Nanobody variants against HxsD

The target is HxsD, a His-Xaa-Ser system protein from Pasteurellaceae, and the sequence used here may be a single domain of it. The site is a mostly helical surface with adjoining loops, where leucines and tyrosines lie among glutamates and other polar residues. All structures and binding effects described here are predicted by computation, and none is measured in a laboratory.

Target sequence: MSILDKNSIDIINIEGNQCFLIITDHLEWNDEHLYFLKDKLNLYLYYLESGEVYLNTSEAKEKEMVIKLICKFKPRKYDMIILNNIKDALKTQNVDFIYEIAIK

Starting nanobody: QVQLQESGGGLVQAGGSLRLSCTTSGFTSPSRSVSWFRQAPGEEREFVGAILRFLDVTYYADSVKGRFTISRDNAKNTFYLQMNSLKTEDTAVYYCAALALRNSGGGSRTNLLYWGQGTQVTVSS

Backbone model:
Amino acid sequence: MSILDKNSIDIINIEGNQCFLIITDHLEWNDEHLYFLKDKLNLYLYYLESGEVYLNTSEAKEKEMVIKLICKFKPRKYDMIILNNIKDALKTQNVDFIYEIAIK
Amino acid sequence: QVQLQESGGGLVQAGGSLRLSCTTSGFTSPSRSVSWFRQAPGEEREFVGAILRFLDVTYYADSVKGRFTISRDNAKNTFYLQMNSLKTEDTAVYYCAALALRNSGGGSRTNLLYWGQGTQVTVSS
């Protein structure tokens, strides 16, 4: 499962009071990557906003919901602006968005 | 006091159409998604479709895509499920559901999924 698979949630991980919906991202950063990220985020937002995550994963109930992007490659300066805009937009929906660079 | 109420269910012949309504109240967020689920006797509740306010798109289960349409009327706090070309396998209790932030306790961002009471749709052959 990865950012290229727009039909699945890659990983769900519950740690304490947080439920992480994780995107595994192996792509180098370019405009095509940003397009795939948008499609993947649409799926994740659908899963969150529809409430299906709470029906299918009962442990997610009453948790703080976080989308986490785990990147193989470091975002460019332009990409970081886009990621910050995504974070701000998701906050209006009571969802946090973070990214991490995968450690070698 | 978040509340959802479905209406518009009934008996219809296969190939017919029905429009369900979901009236919402008590939500504090100006943007919200509404989802439709259904449950046939002896089966688990299944996703039908949803309107996503943030993305301004709709999603549908494969079994209903092309036959069902979700829309909204912001002035009436009402969402609609237009069901066309109905089949006997569409027979179920239909529920609308929505997420709302539970009464905030400071910095916690927990959501609860609120359900309507359901409306029966029966499709006869």

Numbering runs sequentially along each chain and follows no antibody scheme. Each variant is made from the running best, initially the starting nanobody, and compared with it.

We begin in CDR2 with p.Tyr59Phe. The tyrosine lies against target Tyr46 and hydrogen bonds to the backbone of target Asn42. The modelled interaction gets weaker, and the variant cannot be placed on the target with confidence. Only the hydroxyl has gone, which suggests that its hydrogen bond helps seat an aromatic ring here in the starting design.

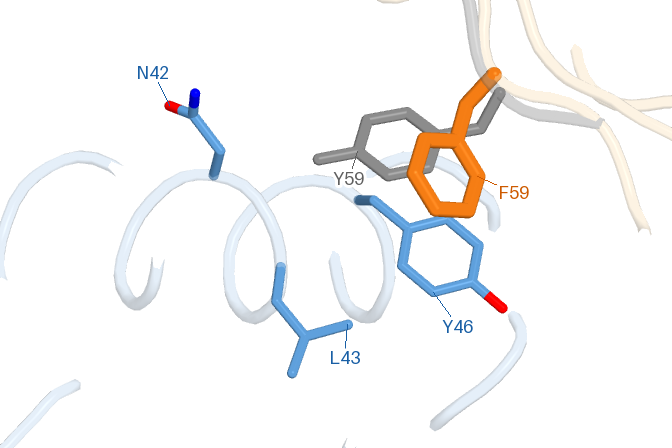
The p.Tyr59Phe site, with the old side chain in gray, the new one in orange, and target Asn42, Leu43 and Tyr46 in blue. Here and below, any dashes link polar atoms that lie close in one sampled model; only those that persist from model to model count as bonds in the text.

Also in CDR2, p.Leu52Tyr replaces a leucine that rests on target Tyr46 and Glu49. This is predicted to be very harmful. No reliable binding mode emerges, so the reason is an inference: a long, rigid phenol probably does not fit the space that leucine fills against the helix.

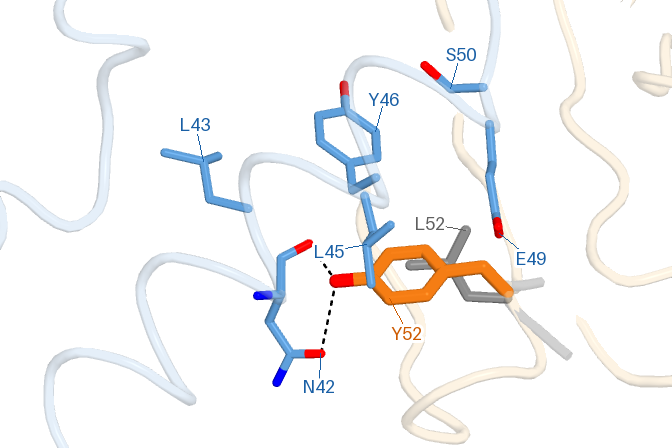
The p.Leu52Tyr mutation beside target Leu45, Tyr46, Glu49 and Ser50.

In CDR3, p.Thr110Ile changes a threonine in contact with target Glu62 and Lys63. The modelled interaction gets stronger, and this variant becomes the running best. Isoleucine keeps the Glu62 contact, while binder Leu101 now meets target Asn94 and binder Ser108 hydrogen bonds to target Glu64. The gain may come from the surrounding loop settling differently, more than from the isoleucine's own packing.

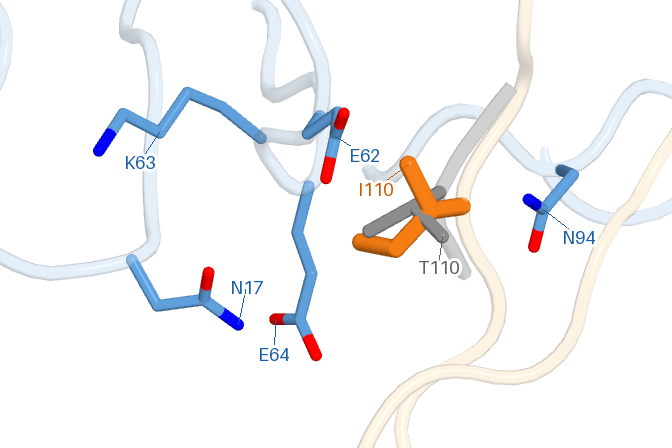
The p.Thr110Ile mutation with target Glu62, Lys63, Glu64 and Asn94.

Next door, p.Asn111Val alters an asparagine that only grazes target Tyr54, Gln93 and Asn94. Predicted binding is much weaker, and the complex has no dependable geometry. Such light contacts do not explain so large an effect. Perhaps the loop needs a conformation that a beta-branched valine resists, or a small polar group at this spot.

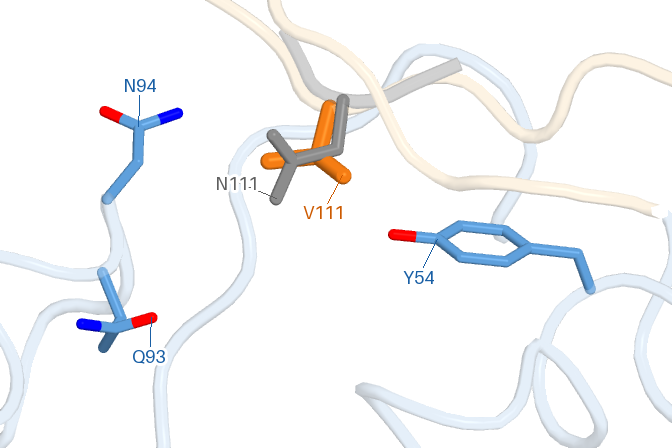
Target Tyr54, Gln93 and Asn94 around p.Asn111Val.

The CDR1 mutation p.Ser35Ile replaces a serine that touches target Ser50 and hydrogen bonds to its backbone. The modelled interaction weakens sharply, leaving the nanobody's position uncertain. Isoleucine cannot make that bond, and its bulk probably crowds a place where the two proteins come close.

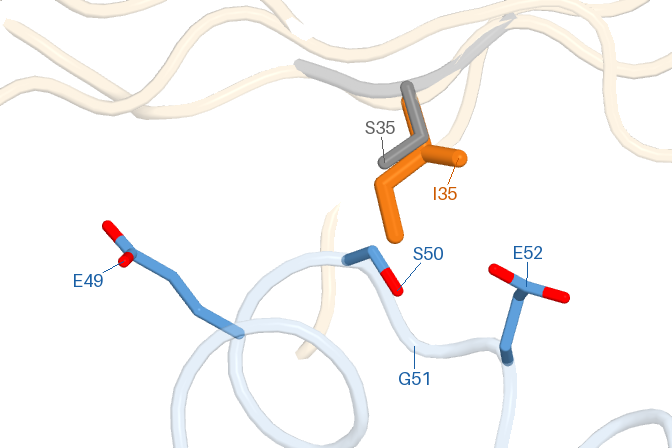
The p.Ser35Ile variant laid onto the earlier design's pose, with target Glu49, Ser50, Gly51 and Glu52.

With p.Phe54Asn we return to CDR2. The phenylalanine sits among target Leu45, Ala89, Leu90 and Gln93, and its backbone hydrogen bonds to target Glu49. The mutation is predicted to be harmful. Asparagine finds no lasting contact, and although binder Arg53 now touches target Gln93, it loses its own backbone bond to Glu49. Packing of binder Ser33 on target Glu49 and of binder Leu52 on target Ser50 also goes. The ring seems to anchor the loop in a largely hydrophobic patch that a small amide cannot fill.

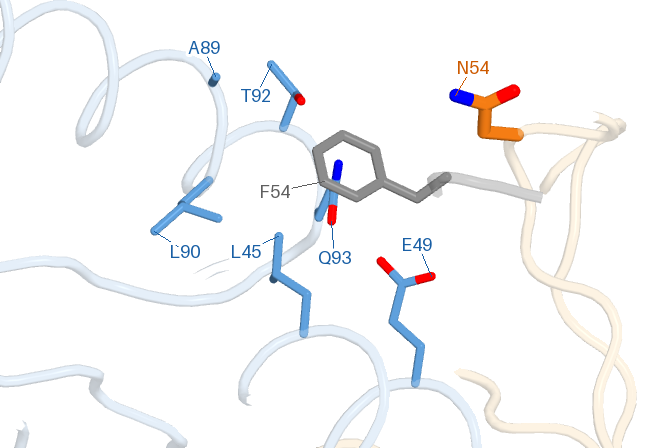
The p.Phe54Asn mutation among target Leu45, Glu49, Ala89, Leu90 and Gln93.

In p.Ile110Pro, proline replaces the CDR3 isoleucine lying against target Glu62. The modelled interaction gets much weaker, with no trustworthy pose to inspect. Proline removes the backbone NH and restricts the backbone angles, so it may distort a stretch that accommodates both threonine and isoleucine.

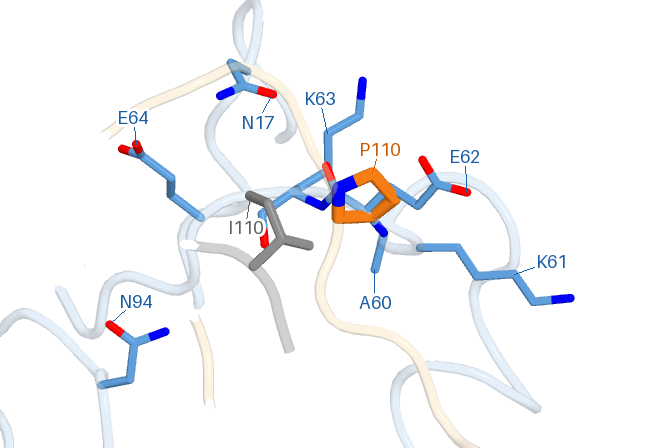
The p.Ile110Pro variant superimposed on the earlier design's pose, near target Glu62, Lys63, Glu64 and Asn94.

Two residues along, p.Leu112Ile changes a leucine that also contacts target Glu62. This is predicted to be helpful and is carried forward. Isoleucine touches the same glutamate, so the contacts offer no explanation. Moving the branch closer to the backbone may simply suit the local shape of CDR3.

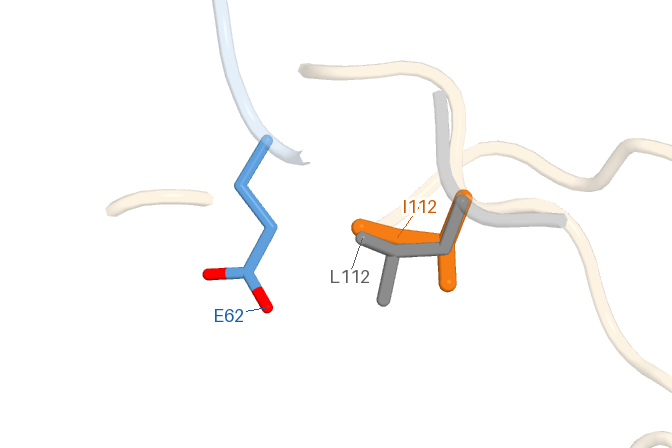
The p.Leu112Ile mutation next to target Glu62.

The same exchange in CDR2 is p.Leu55Ile. This leucine lies across target Asn42, Leu45 and Tyr46, with its backbone hydrogen bonded to target Glu49. Here the modelled interaction gets weaker. Isoleucine retains Leu45 and Tyr46 but loses both Asn42 and the backbone bond. Beta branching may nudge the main chain away from the glutamate in this design.

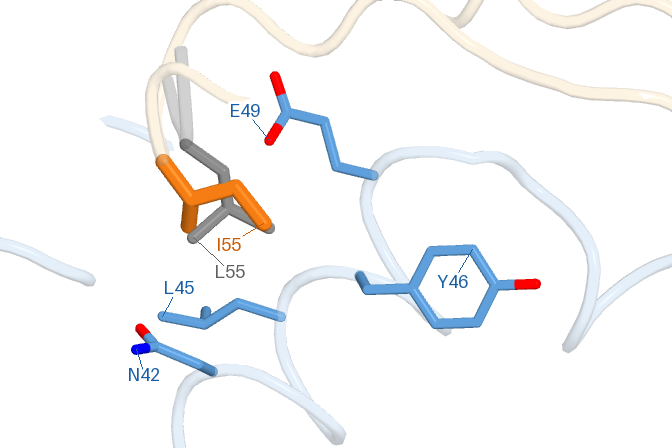
Target Asn42, Leu45, Tyr46 and Glu49 around p.Leu55Ile.

The mutation p.Leu52Met replaces the CDR2 leucine now nestled against target Tyr46, Glu49 and Ser50. A large loss in predicted binding follows. Methionine only skims those residues, the backbones of binder Arg53 and Phe54 let go of Glu49, and Phe54 leaves target Leu45. A new contact between binder Trp115 and target Leu55 does not compensate. Hydrophobicity alone appears insufficient, and leucine's compact, branched shape probably holds the loop in register.

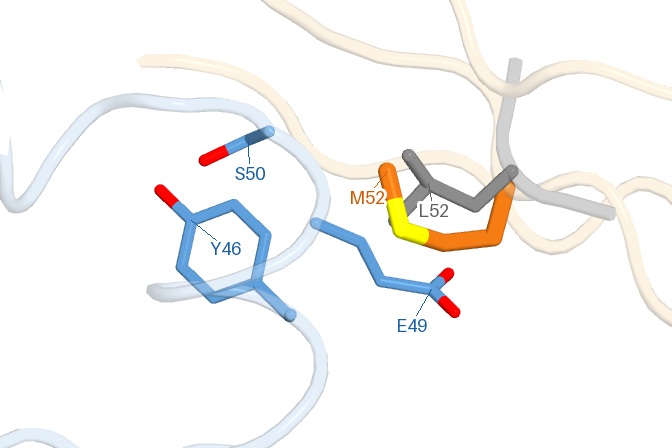
The p.Leu52Met mutation facing target Tyr46, Glu49 and Ser50.

In p.Tyr59Pro, proline replaces the CDR2 tyrosine, which in the running best still touches target Tyr46 but no longer bonds to target Asn42. The modelled interaction gets stronger, giving a new running best. Proline also rests on Tyr46. Its ring often packs well against aromatics, and it may steady the backbone too. Unlike phenylalanine, it could offer a way of sitting here that has no use for a hydroxyl.

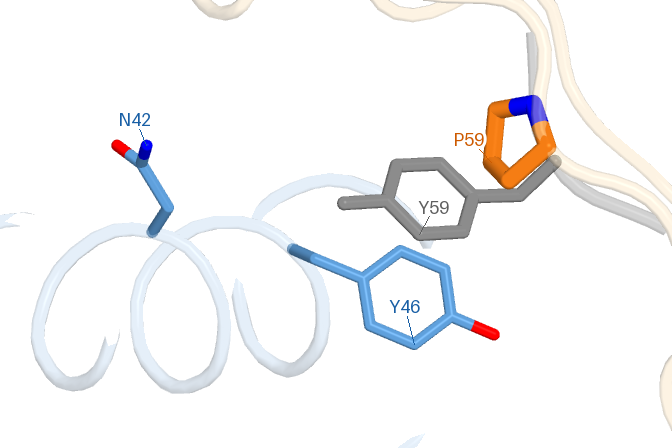
The p.Tyr59Pro mutation with target Asn42 and Tyr46.

In CDR3, p.Leu101Pro changes a leucine that leans on target Asn94. It is predicted to be helpful and joins the running best. Proline itself hardly reaches Asn94, but the backbone of binder Ser108 now hydrogen bonds to that residue, binder Asn111 bonds to the backbone of target Gln93, and binder Arg109 meets target Glu64. The benefit is probably indirect, with proline favoring a loop shape that presents other residues better.

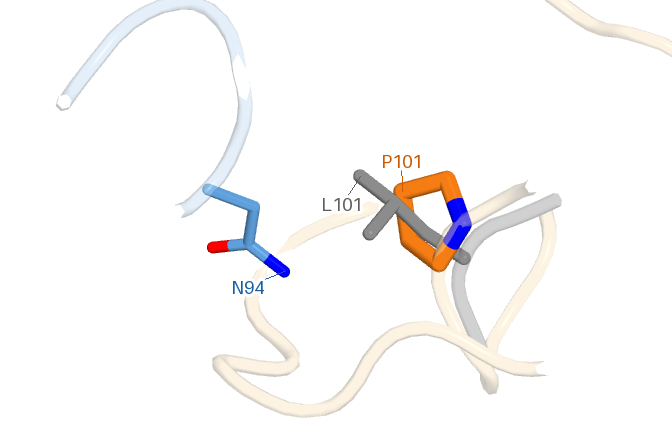
The p.Leu101Pro mutation near target Asn94.

The reversion p.Ile110Thr restores the starting residue where isoleucine contacts target Glu62. The modelled interaction is essentially unchanged, and the running best keeps isoleucine. Threonine touches Glu62 as well, and binder Leu55 picks up target Asn42. Isoleucine's earlier advantage seems to depend on context, perhaps fading once other mutations have shaped the loop.

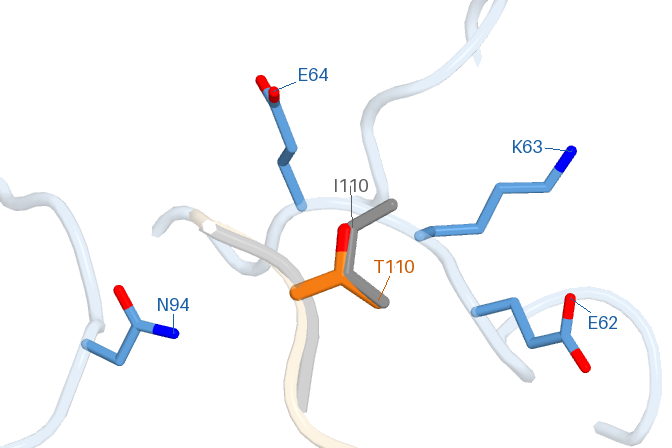
Target Glu62, Lys63, Glu64 and Asn94 around p.Ile110Thr.

With p.Asn111Arg, the residue replaced is a CDR3 asparagine that now lies against target Asn94 and hydrogen bonds both to it and to the backbone of target Gln93. The change is predicted to be very harmful. Arginine keeps the Gln93 bond and still touches Asn94, but neither it nor the backbone of binder Ser108 bonds to Asn94. Binder Phe54 also trades target Ala89 for Leu45. Together with the valine result, this suggests that the position needs both the small size and the hydrogen bonding of asparagine.

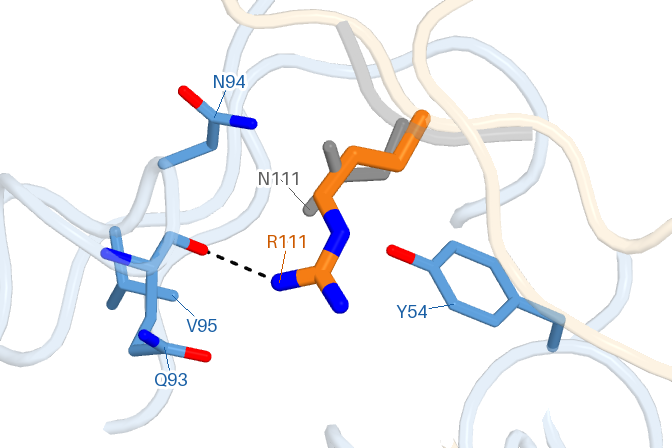
The p.Asn111Arg mutation beside target Tyr54, Gln93, Asn94 and Val95.

Back in CDR2, p.Leu55Phe enlarges a leucine that contacts target Leu45 and Tyr46 and bonds through its backbone to target Glu49. The modelled interaction gets far weaker. The ring reaches target Asn42 in addition to Leu45 and Tyr46, and binder Phe54 gains Leu45, but the backbone bond from position 55 is lost. Extra packing apparently cannot pay for displacing the main chain.

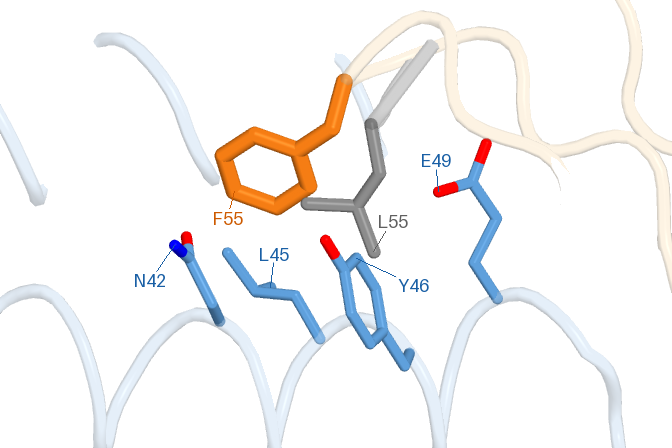
The p.Leu55Phe mutation with target Asn42, Leu45, Tyr46 and Glu49.

The mutation p.Leu55Ile is now made on the current running best, replacing that same leucine on target Leu45, Tyr46 and Glu49. This time it is predicted to be harmless, though without benefit, so leucine stays. Isoleucine preserves the packing and the backbone bond, and binder Phe54 gains target Leu45. Across the variants at this position, predicted binding falls whenever the Glu49 bond goes, which points to that bond as the deciding feature.

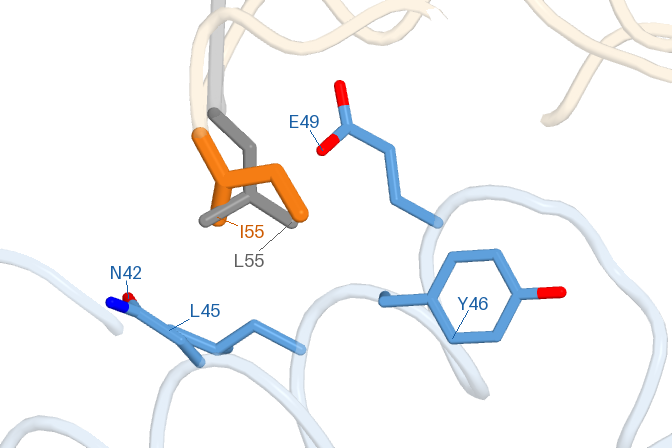
The p.Leu55Ile mutation alongside target Asn42, Leu45, Tyr46 and Glu49.

In p.Leu52His, an imidazole replaces the CDR2 leucine seated on target Tyr46, Glu49 and Ser50. Predicted binding drops steeply, and no convincing arrangement of the complex is found. A flat, polar ring is presumably a poor match for a space that also disfavors tyrosine and methionine.

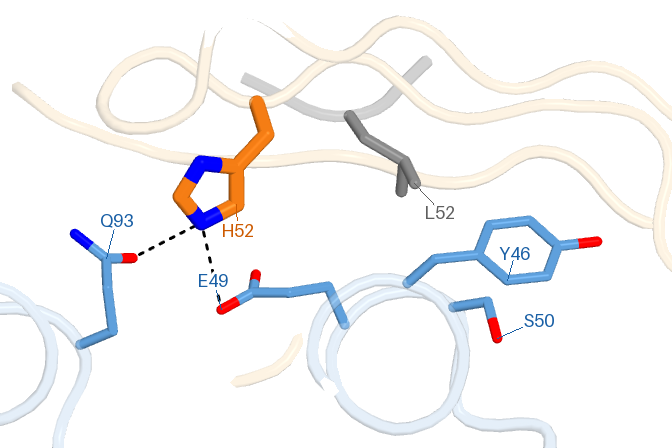
Target Tyr46, Glu49, Ser50 and Gln93 around p.Leu52His.

Near the start of CDR3, p.Leu99Ile changes a leucine that touches target Tyr54. The modelled interaction stays about the same, and the mutation is not kept. Isoleucine contacts target Glu49 as well as Tyr54, and binder Ile110 gains target Lys63 and Glu64, while binder Ser108 loses its backbone bond to target Asn94. These changes may roughly cancel.

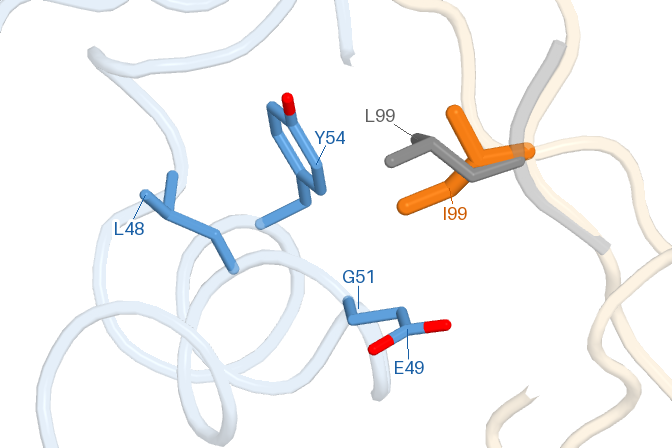
The p.Leu99Ile mutation among target Leu48, Glu49, Gly51 and Tyr54.

The best design overall carries p.Tyr59Pro, p.Leu101Pro, p.Thr110Ile and p.Leu112Ile. Its modelled interaction is far stronger than that of the starting nanobody, and its interface is predicted with confidence.

Final sequence: QVQLQESGGGLVQAGGSLRLSCTTSGFTSPSRSVSWFRQAPGEEREFVGAILRFLDVTPYADSVKGRFTISRDNAKNTFYLQMNSLKTEDTAVYYCAALAPRNSGGGSRINILYWGQGTQVTVSS

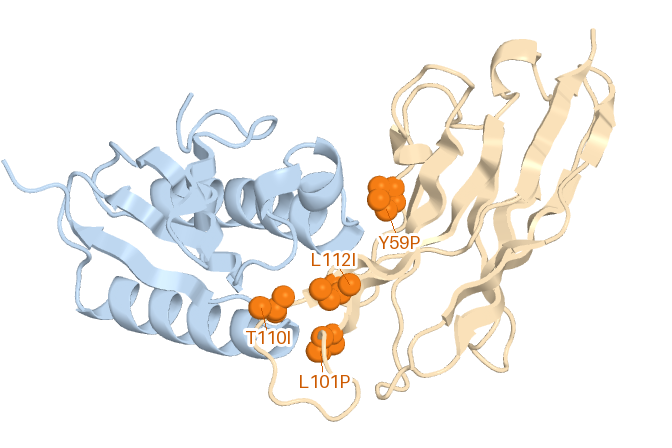
The whole final complex, with the target in pale blue, the binder in pale orange, and side chains that differ from the start as orange spheres.

The predictions favor a binder that surrounds target Glu49 with hydrogen bond donors, here binder Ser33 and the backbone of residues 53 to 55. The binder side chains that appear to support this arrangement are leucine at 52, a large hydrophobic ring at 54 facing target Ala89 and Leu90, and leucine at 55, where isoleucine is tolerated in only one of the two backgrounds tried. Nearby, they favor a small serine at binder position 35 to bond with the backbone of target Ser50, and proline at 59 against target Tyr46. The binder's framework residues Phe37, Arg45 and Phe47 extend the contact along this helical surface, although no variant tests them.

In CDR3, the predictions favor proline at 101, isoleucine at 112, and asparagine at 111 to bond with target Gln93 and Asn94. Binder Arg102 forms a salt bridge with target Glu62, also untested. In the final background, binder position 99 accepts leucine or isoleucine, and 110 accepts isoleucine or threonine. The changes to avoid are extra bulk at 35 or 55, rings or methionine at 52, a small polar residue at 54, phenylalanine at 59, proline at 110, and valine or arginine at 111. Added packing is not expected to strengthen binding when it costs hydrogen bonds to target Glu49 or Asn94.